Designing a nanobody against a LytTR family transcriptional regulator

The target is a LytTR family transcriptional regulator from Mangrovimonas sp., or possibly one domain of it.

Target sequence: MQIEIKNILYVKSELKYVEIHTVKKKYVLRYSLAELLEIMPNDHFIQVHKSYIVNKNVVDHIGINYLLINGHEIPYSSQRKEALLKAFNFL

Starting nanobody, numbered sequentially along the chain: EVQLVESGGGLVQPGGSLRLSCVGSGRFDSVYRAGWYRQAPGQEPEFLARIELFAPAEYADSVKGRFTISRDLAKSTVYLQMDYLKPEDTAVYYCNARIPRGGTTAWGQGTQVTVSS

Co-folded model of the target and the binder:
Amino acid sequence: MQIEIKNILYVKSELKYVEIHTVKKKYVLRYSLAELLEIMPNDHFIQVHKSYIVNKNVVDHIGINYLLINGHEIPYSSQRKEALLKAFNFL
Amino acid sequence: EVQLVESGGGLVQPGGSLRLSCVGSGRFDSVYRAGWYRQAPGQEPEFLARIELFAPAEYADSVKGRFTISRDLAKSTVYLQMDYLKPEDTAVYYCNARIPRGGTTAWGQGTQVTVSS
């Protein structure tokens, strides 16, 4: 099994597993978010919430308290807002 | 934390095929990188193939097109399909696997492959 990095939209943490949401399908794997960030091969992924990692290159919109990714609203922590705006390089 | 056991080795004629299995226990569902190596007597270990969660499989030039690595999470197993075997492929074959945190690599005990007429 191989998951193409370019297809990953976001990752959601659920108890002892993560859901890797891609353009094609969802993968369910037993990792923590921290472990997953350690093994991901690039820095295009950023943790935006205690339960979410997003691919910053596929964010469609940054709302007041959510990110819009392919029609999904992903919450982000308010304390991370300044860092997120900076990391997304939004013009 | 992960224990690995290889099997499927044996004696085979040149041009034949074998499929090696590497069965894992423990935290095998957290393995993000697994590979196959071989060692002939008096030689350094040789990398053969690697499978990773987020990258394409890699192969040594010596086995490209003849060997195929694969993984079955439901069976906690990594495979090495070996086709068109040559006498030079005679060696002990080892699998390894790595999990996050600590970066410790687990190794199996090895399985003998002998290619001879």

Every structure and outcome here is a computed prediction, untested by experiment.

The first variant swaps the binder's Pro100 to Leu and Arg101 to Phe, which is predicted to hurt binding relative to the starting design, our first reference. In that design's CDR3 loop, Pro100 rests against the target's Tyr31, Glu35 and Ile39, while Arg101 lies on Glu35 and hydrogen bonds through its backbone to Glu38. The variant has no reliable placement on the target. Losing proline's rigid ring may loosen the loop, but either swap could be responsible.

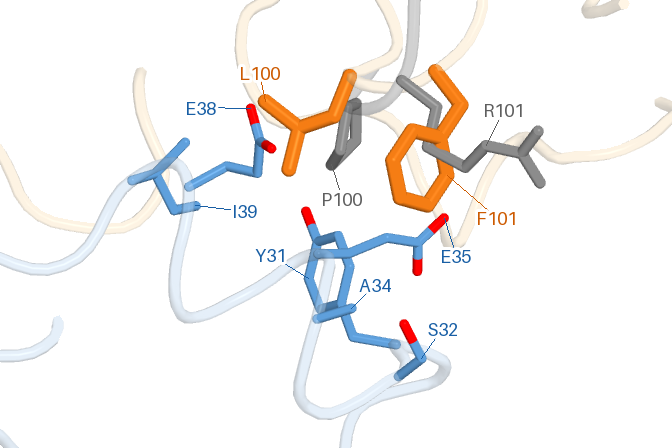
Pro100 to Leu and Arg101 to Phe near target Tyr31, Glu35, Glu38 and Ile39, with old side chains gray, new ones orange and target residues blue. Each close-up shows one of several predicted models, with close polar atoms joined by dashes; the discussion ignores those that don't recur across predictions.

With Arg101 to Tyr and Gly103 to Ser, the binder is predicted to grip the target more tightly. Tyr101 lies across the target's helical Ala34, Glu35 and Glu38 and hydrogen bonds to the backbone of Ala34. A flat ring may cover this surface better than a flexible arginine, despite the acidic surroundings. Position 103 makes no lasting contact either way, though its contribution cannot be separated out. This variant becomes the reference.

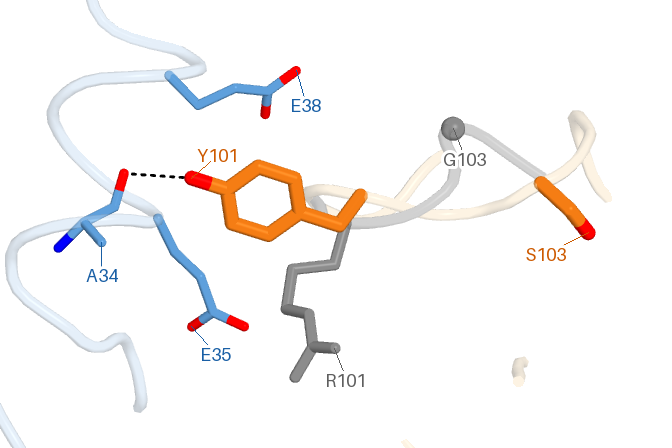
Arg101 to Tyr and Gly103 to Ser, with target Ala34, Glu35 and Glu38.

Pairing Ser30 to Asn with Ile99 to Arg is predicted to be strongly detrimental. The binder's Ser30, in CDR1, hydrogen bonds to the backbone of target Arg30 and uses its own backbone to bond to target Tyr31. Ile99 has no stable contact with the target. The variant cannot be placed with confidence, leaving the cause unclear, and the reference stands.

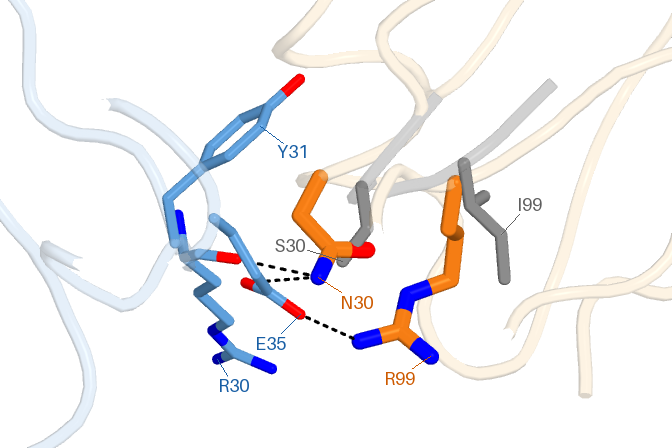
Ser30 to Asn and Ile99 to Arg, with target Arg30, Tyr31 and Glu35.

The computed verdict on Asp29 to Tyr, Ala55 to Leu and Pro100 to Lys is greatly reduced binding. The binder's Asp29 forms a salt bridge with target Arg30, which neutral tyrosine cannot replace. Lysine brings a flexible, charged chain to the spot where Pro100 meets target Tyr31 and Ile39, while Ala55 only grazes target Gln2. No convincing complex emerges, plausibly because two contact points change at once.

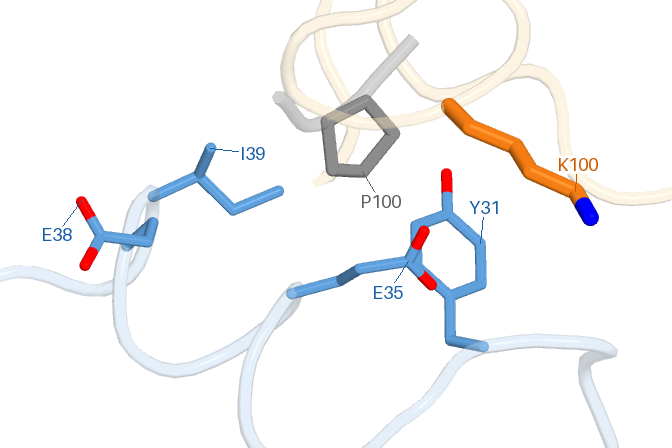
Pro100 to Lys, with target Tyr31, Glu35, Glu38 and Ile39.

Swapping Phe54 to Ile and Pro56 to His, both in CDR2, hurts predicted binding badly. Phe54 sits in a hydrophobic pocket formed by the target's Ile3, Ile5, Ile8, Ile20, Leu36, Ile39, Met40 and Pro41, whereas Pro56 just brushes Gln2. The variant finds no dependable binding position. Isoleucine is nonpolar too, but it is shorter and branched, and probably cannot fill the space the ring occupies.

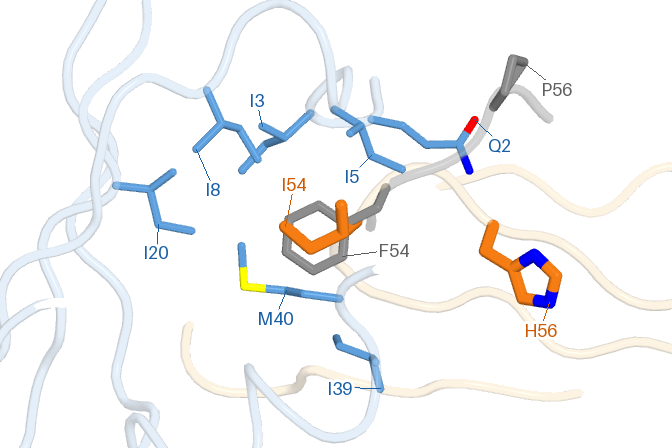
Phe54 to Ile and Pro56 to His, with target Gln2, Ile3, Ile5, Ile8, Ile20, Ile39 and Met40.

The form carrying Tyr32 to Leu, Ile51 to Met and Phe54 to Trp is expected to grip far less tightly. In the reference, the binder's Tyr32 leans on target Ile39, and Ile51 lightly touches target Met1. Tryptophan may be too bulky for the Phe54 pocket, and leucine offers Ile39 less surface than tyrosine does. With three swaps and no trustworthy pose, neither explanation is established.

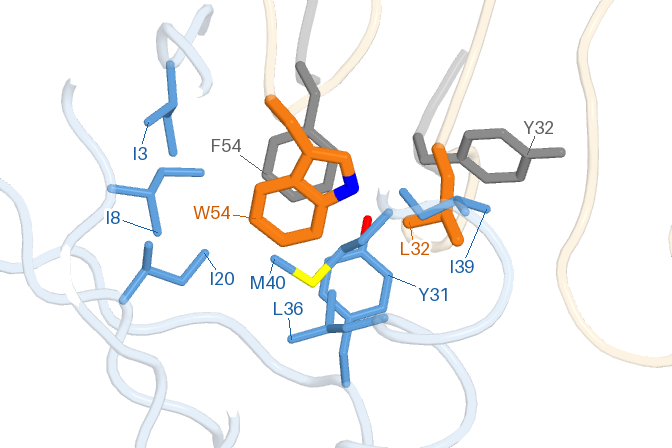
Phe54 to Trp and Tyr32 to Leu, with target Ile3, Ile8, Ile20, Tyr31, Leu36, Ile39 and Met40.

As far as predicted binding goes, combining Ser30 to Asn, Val31 to Pro and Tyr32 to Thr is very harmful. The binder's Ser30 and Val31 both make backbone hydrogen bonds to target Tyr31. Proline lacks a backbone NH and restricts the chain's shape, so it could disrupt this arrangement, while small threonine may fall short of target Ile39. The variant's placement is uncertain.

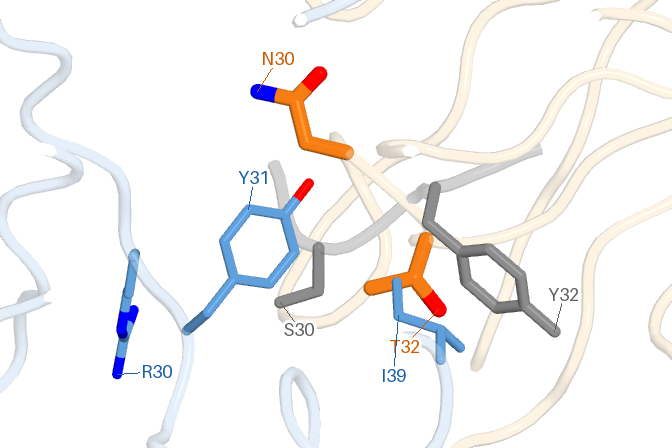
Tyr32 to Thr and Ser30 to Asn, with target Arg30, Tyr31 and Ile39.

For Asp29 to Ser with Tyr101 to Lys, the verdict is reduced binding in the model. Serine gives up the charge that pairs with target Arg30, and lysine gives up the ring that covers target Ala34, Glu35 and Glu38. Lysine might seem a natural partner for those glutamates, but exposed charge pairs often gain little in water. No well-defined complex is found.

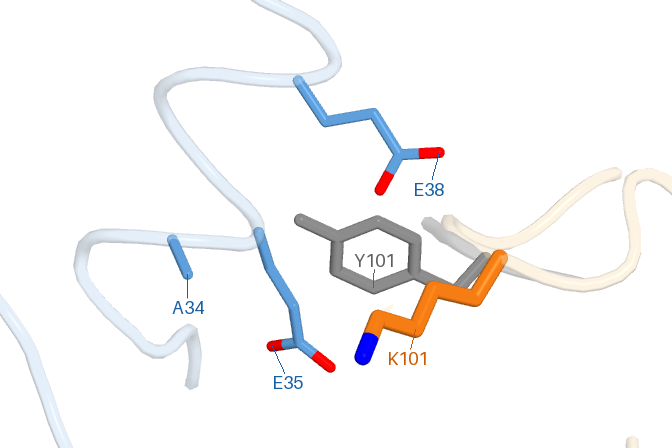
Tyr101 to Lys, with target Ala34, Glu35 and Glu38.

Exchanging Phe54 to Tyr and Pro100 to Ile is predicted to hurt binding severely. Tyrosine adds only a hydroxyl, but burying that group among the target's isoleucines, Leu36 and Met40 would be costly without a hydrogen bond partner. Isoleucine at 100 stays nonpolar but loses proline's hold on the backbone. Either could explain why the binder no longer settles into a clear position.

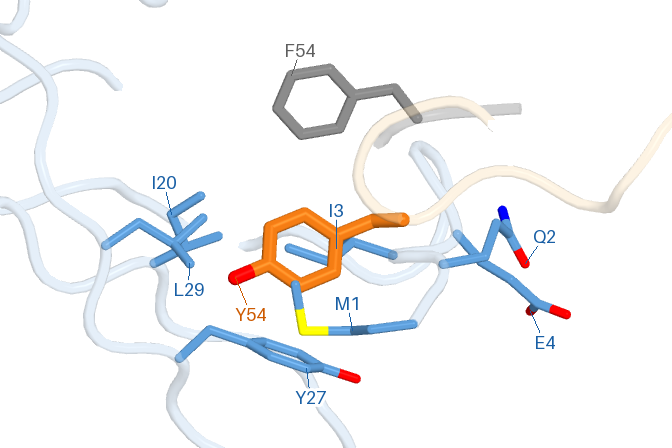
Phe54 to Tyr, with the variant laid onto the reference pose near target Ile3, Ile20, Tyr27 and Leu29.

With Val31 to Phe and Leu53 to Gln, the modelled grip is much weaker. The binder's Leu53 forms a backbone-to-backbone hydrogen bond with target Ile3 and nestles against Ile3, Leu29 and Tyr31. Polar glutamine probably suits that greasy patch poorly, and a bulky ring at binder position 31 could disturb the backbone bond to target Tyr31. The pose is too uncertain to tell.

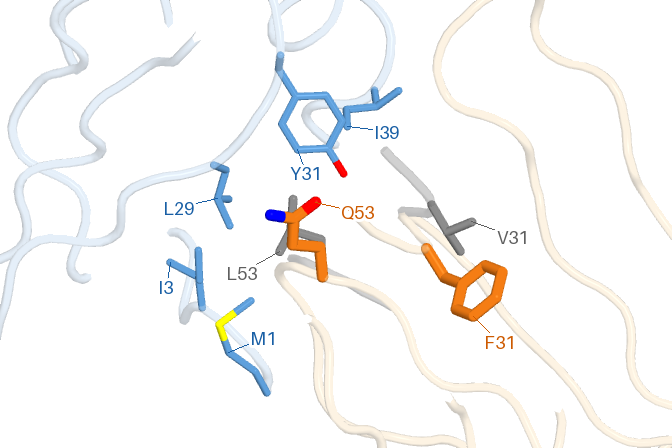
Leu53 to Gln and Val31 to Phe, with the variant laid onto the reference pose near target Ile3, Leu29, Tyr31 and Ile39.

Phe54 to Ile together with Tyr101 to His is computed to be highly detrimental. Histidine offers a smaller, more polar ring to the target's Ala34, Glu35 and Glu38, and no credible complex forms. Isoleucine at 54 has now fared badly alongside two different swaps, which strengthens the suspicion that it underfills the pocket.

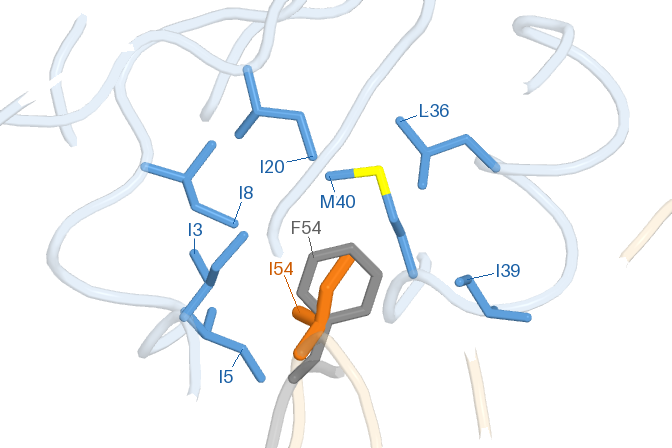
Phe54 to Ile, with target Ile3, Ile5, Ile8, Ile20, Leu36, Ile39 and Met40.

The predicted verdict on Ile99 to Leu, Tyr101 to Ser and Gly102 to Arg is reduced binding. This variant does dock, with Ser101 hydrogen bonding to target Glu38 through both side chain and backbone. However, the ring's packing along the helix and its bond to target Ala34 are gone. Positions 99 and 102 make no lasting contact before or after, so the likeliest reading is that the new hydrogen bonds do not repay the lost coverage.

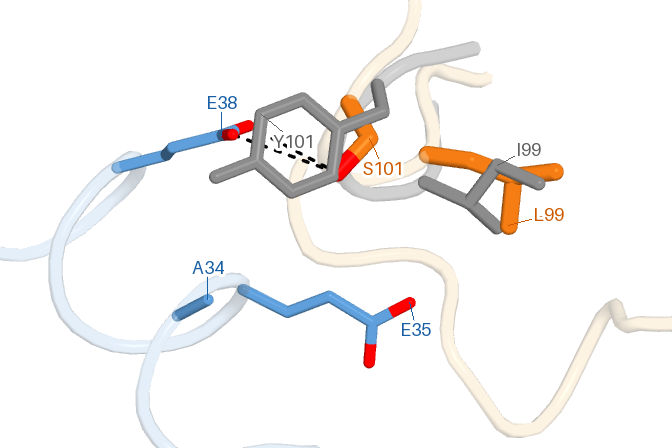
Tyr101 to Ser and Ile99 to Leu, with target Ala34, Glu35 and Glu38.

Changing Phe54 to Asp and Pro56 to Asn hurts predicted binding greatly. Aspartate is small and charged, so it would have to shed water to enter a nonpolar pocket that it could not fill. That seems a likelier cause than altering Pro56's slight contact with target Gln2, though the variant yields no reliable structure to check.

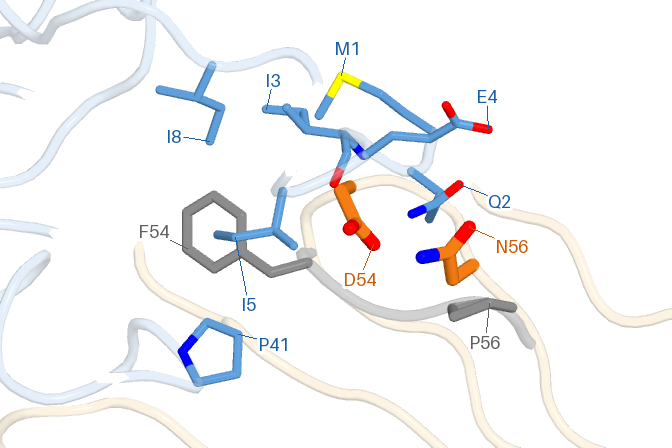
Phe54 to Asp and Pro56 to Asn, with the variant laid onto the reference pose near target Gln2, Ile3, Ile5, Ile8 and Pro41.

The form with Ser30 to Asn, Ile99 to Arg and Thr105 to Asp is predicted to grip far more tightly. Asn30 keeps the backbone bond to target Tyr31, packs against that residue and gains a hydrogen bond to target Glu35. Serine's bond to target Arg30 disappears, as does a salt bridge from the binder's Arg27 to Glu35. This variant becomes the reference.

The first two swaps fared very badly as a pair on the same background, so adding Asp105 makes the difference. Neither it nor Arg99 touches the target steadily, so the contacts do not explain the reversal. Their opposite charges might stabilize CDR3, but that is conjecture.

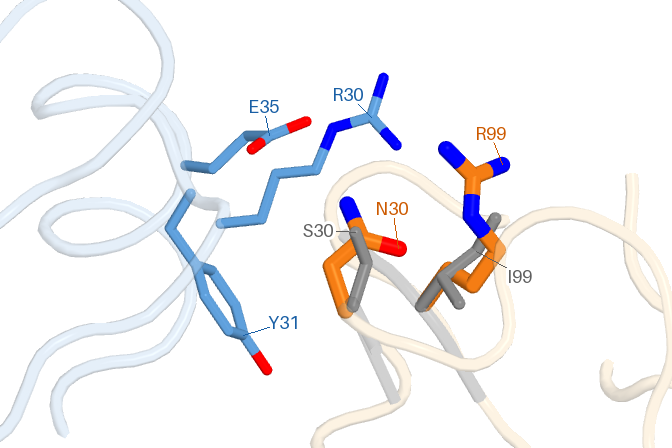
Ser30 to Asn and Ile99 to Arg, with target Arg30, Tyr31 and Glu35.

For predicted binding, the set Leu53 to Ile, Phe54 to Leu and Tyr101 to Arg is detrimental. Ile53 keeps the backbone bond to target Ile3, but trades packing on Ile3 and Leu29 for Ile39. Leu54 still reaches target Ile5, Ile39 and Met40, but misses Ile3, Ile8, Leu36 and Pro41. Arg101 makes only a backbone bond to target Glu38, and Pro100 slips off Ile39. Packing thins throughout, suggesting that shape matters even among similar nonpolar residues.

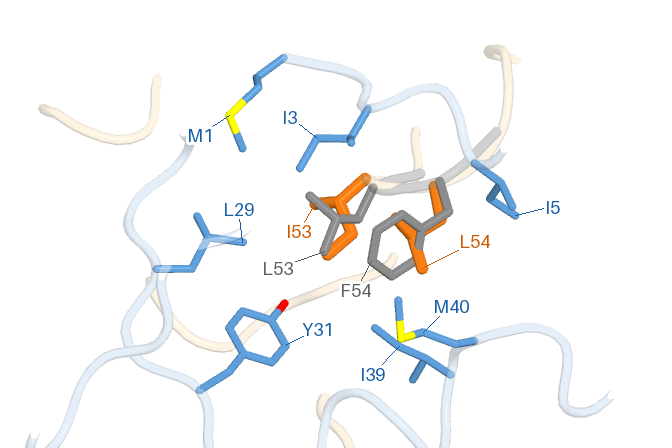
Phe54 to Leu and Leu53 to Ile, with target Ile3, Ile5, Leu29, Tyr31, Ile39 and Met40.

The verdict on Asn30 to Leu and Tyr101 to Gly is sharply reduced binding in the prediction. Leucine's side chain cannot make asparagine's hydrogen bond to target Glu35, and glycine leaves nothing to cover target Ala34, Glu35 and Glu38. Both swaps remove contacts with the same helix, which may be why no definite pose remains.

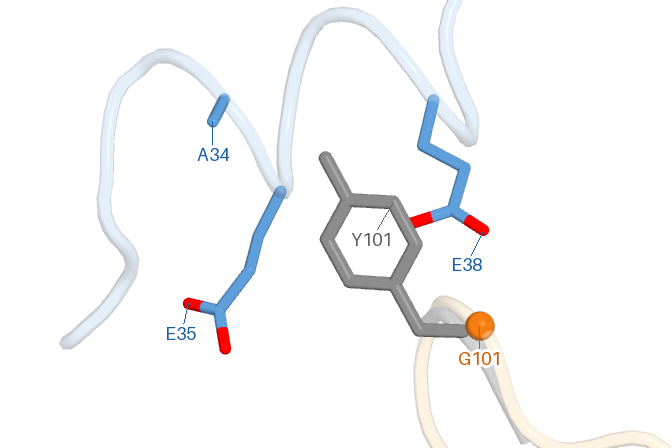
Tyr101 to Gly, with target Ala34, Glu35 and Glu38.

Swapping Tyr101 to Phe and Gly102 to Arg is predicted to help binding. Phe101 still covers target Ala34, Glu35 and Glu38 without the hydrogen bond to Ala34, suggesting that the ring matters more than the hydroxyl. Arg102 makes no lasting contact, and the binder's Asn30 stops packing on target Tyr31, so the contacts do not account for the gain and neither swap can claim it alone. Phe101 also appeared in the first variant, which hints that Leu100 was the trouble there. Both swaps are kept.

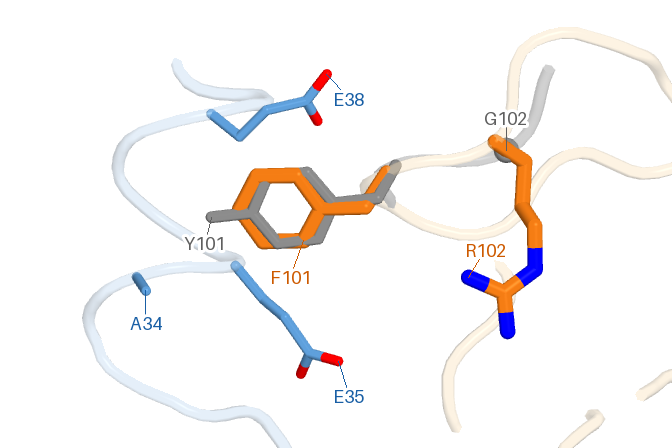
Tyr101 to Phe and Gly102 to Arg, with target Ala34, Glu35 and Glu38.

This last variant is the best overall, with a confidently modelled interface and far better predicted binding than the start. It carries Ser30 to Asn, Ile99 to Arg, Arg101 to Phe, Gly102 to Arg, Gly103 to Ser and Thr105 to Asp.

Final sequence: EVQLVESGGGLVQPGGSLRLSCVGSGRFDNVYRAGWYRQAPGQEPEFLARIELFAPAEYADSVKGRFTISRDLAKSTVYLQMDYLKPEDTAVYYCNARRPFRSTDAWGQGTQVTVSS

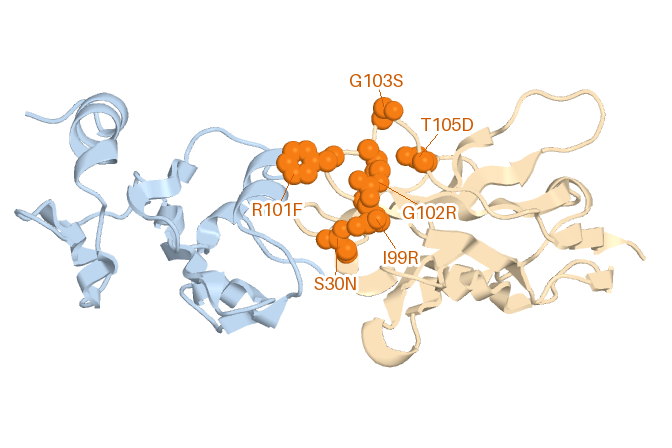
The final complex, with the target pale blue, the binder pale orange and side chains that differ from the start as orange spheres.

The predictions favor a binder that fills the target's hydrophobic pocket with Phe54, supported by Leu53 against target Ile3, Leu29 and Tyr31. They favor compact Pro100 and aromatic Tyr32 against target Tyr31 and Ile39, and a phenylalanine or tyrosine ring at 101 across Ala34, Glu35 and Glu38. In CDR1, they favor acidic Asp29 opposite target Arg30, backbone bonds from positions 30 and 31 to target Tyr31, and Asn30 bonding to Glu35, provided that Arg99 comes with Asp105.

They disfavor smaller, larger or more polar residues at 54, replacing Leu53 or Pro100, removing the charge at 29, and small or positively charged side chains at 101. Because every variant combines swaps, these preferences are inferred from patterns, and the evidence is most consistent for keeping Phe54.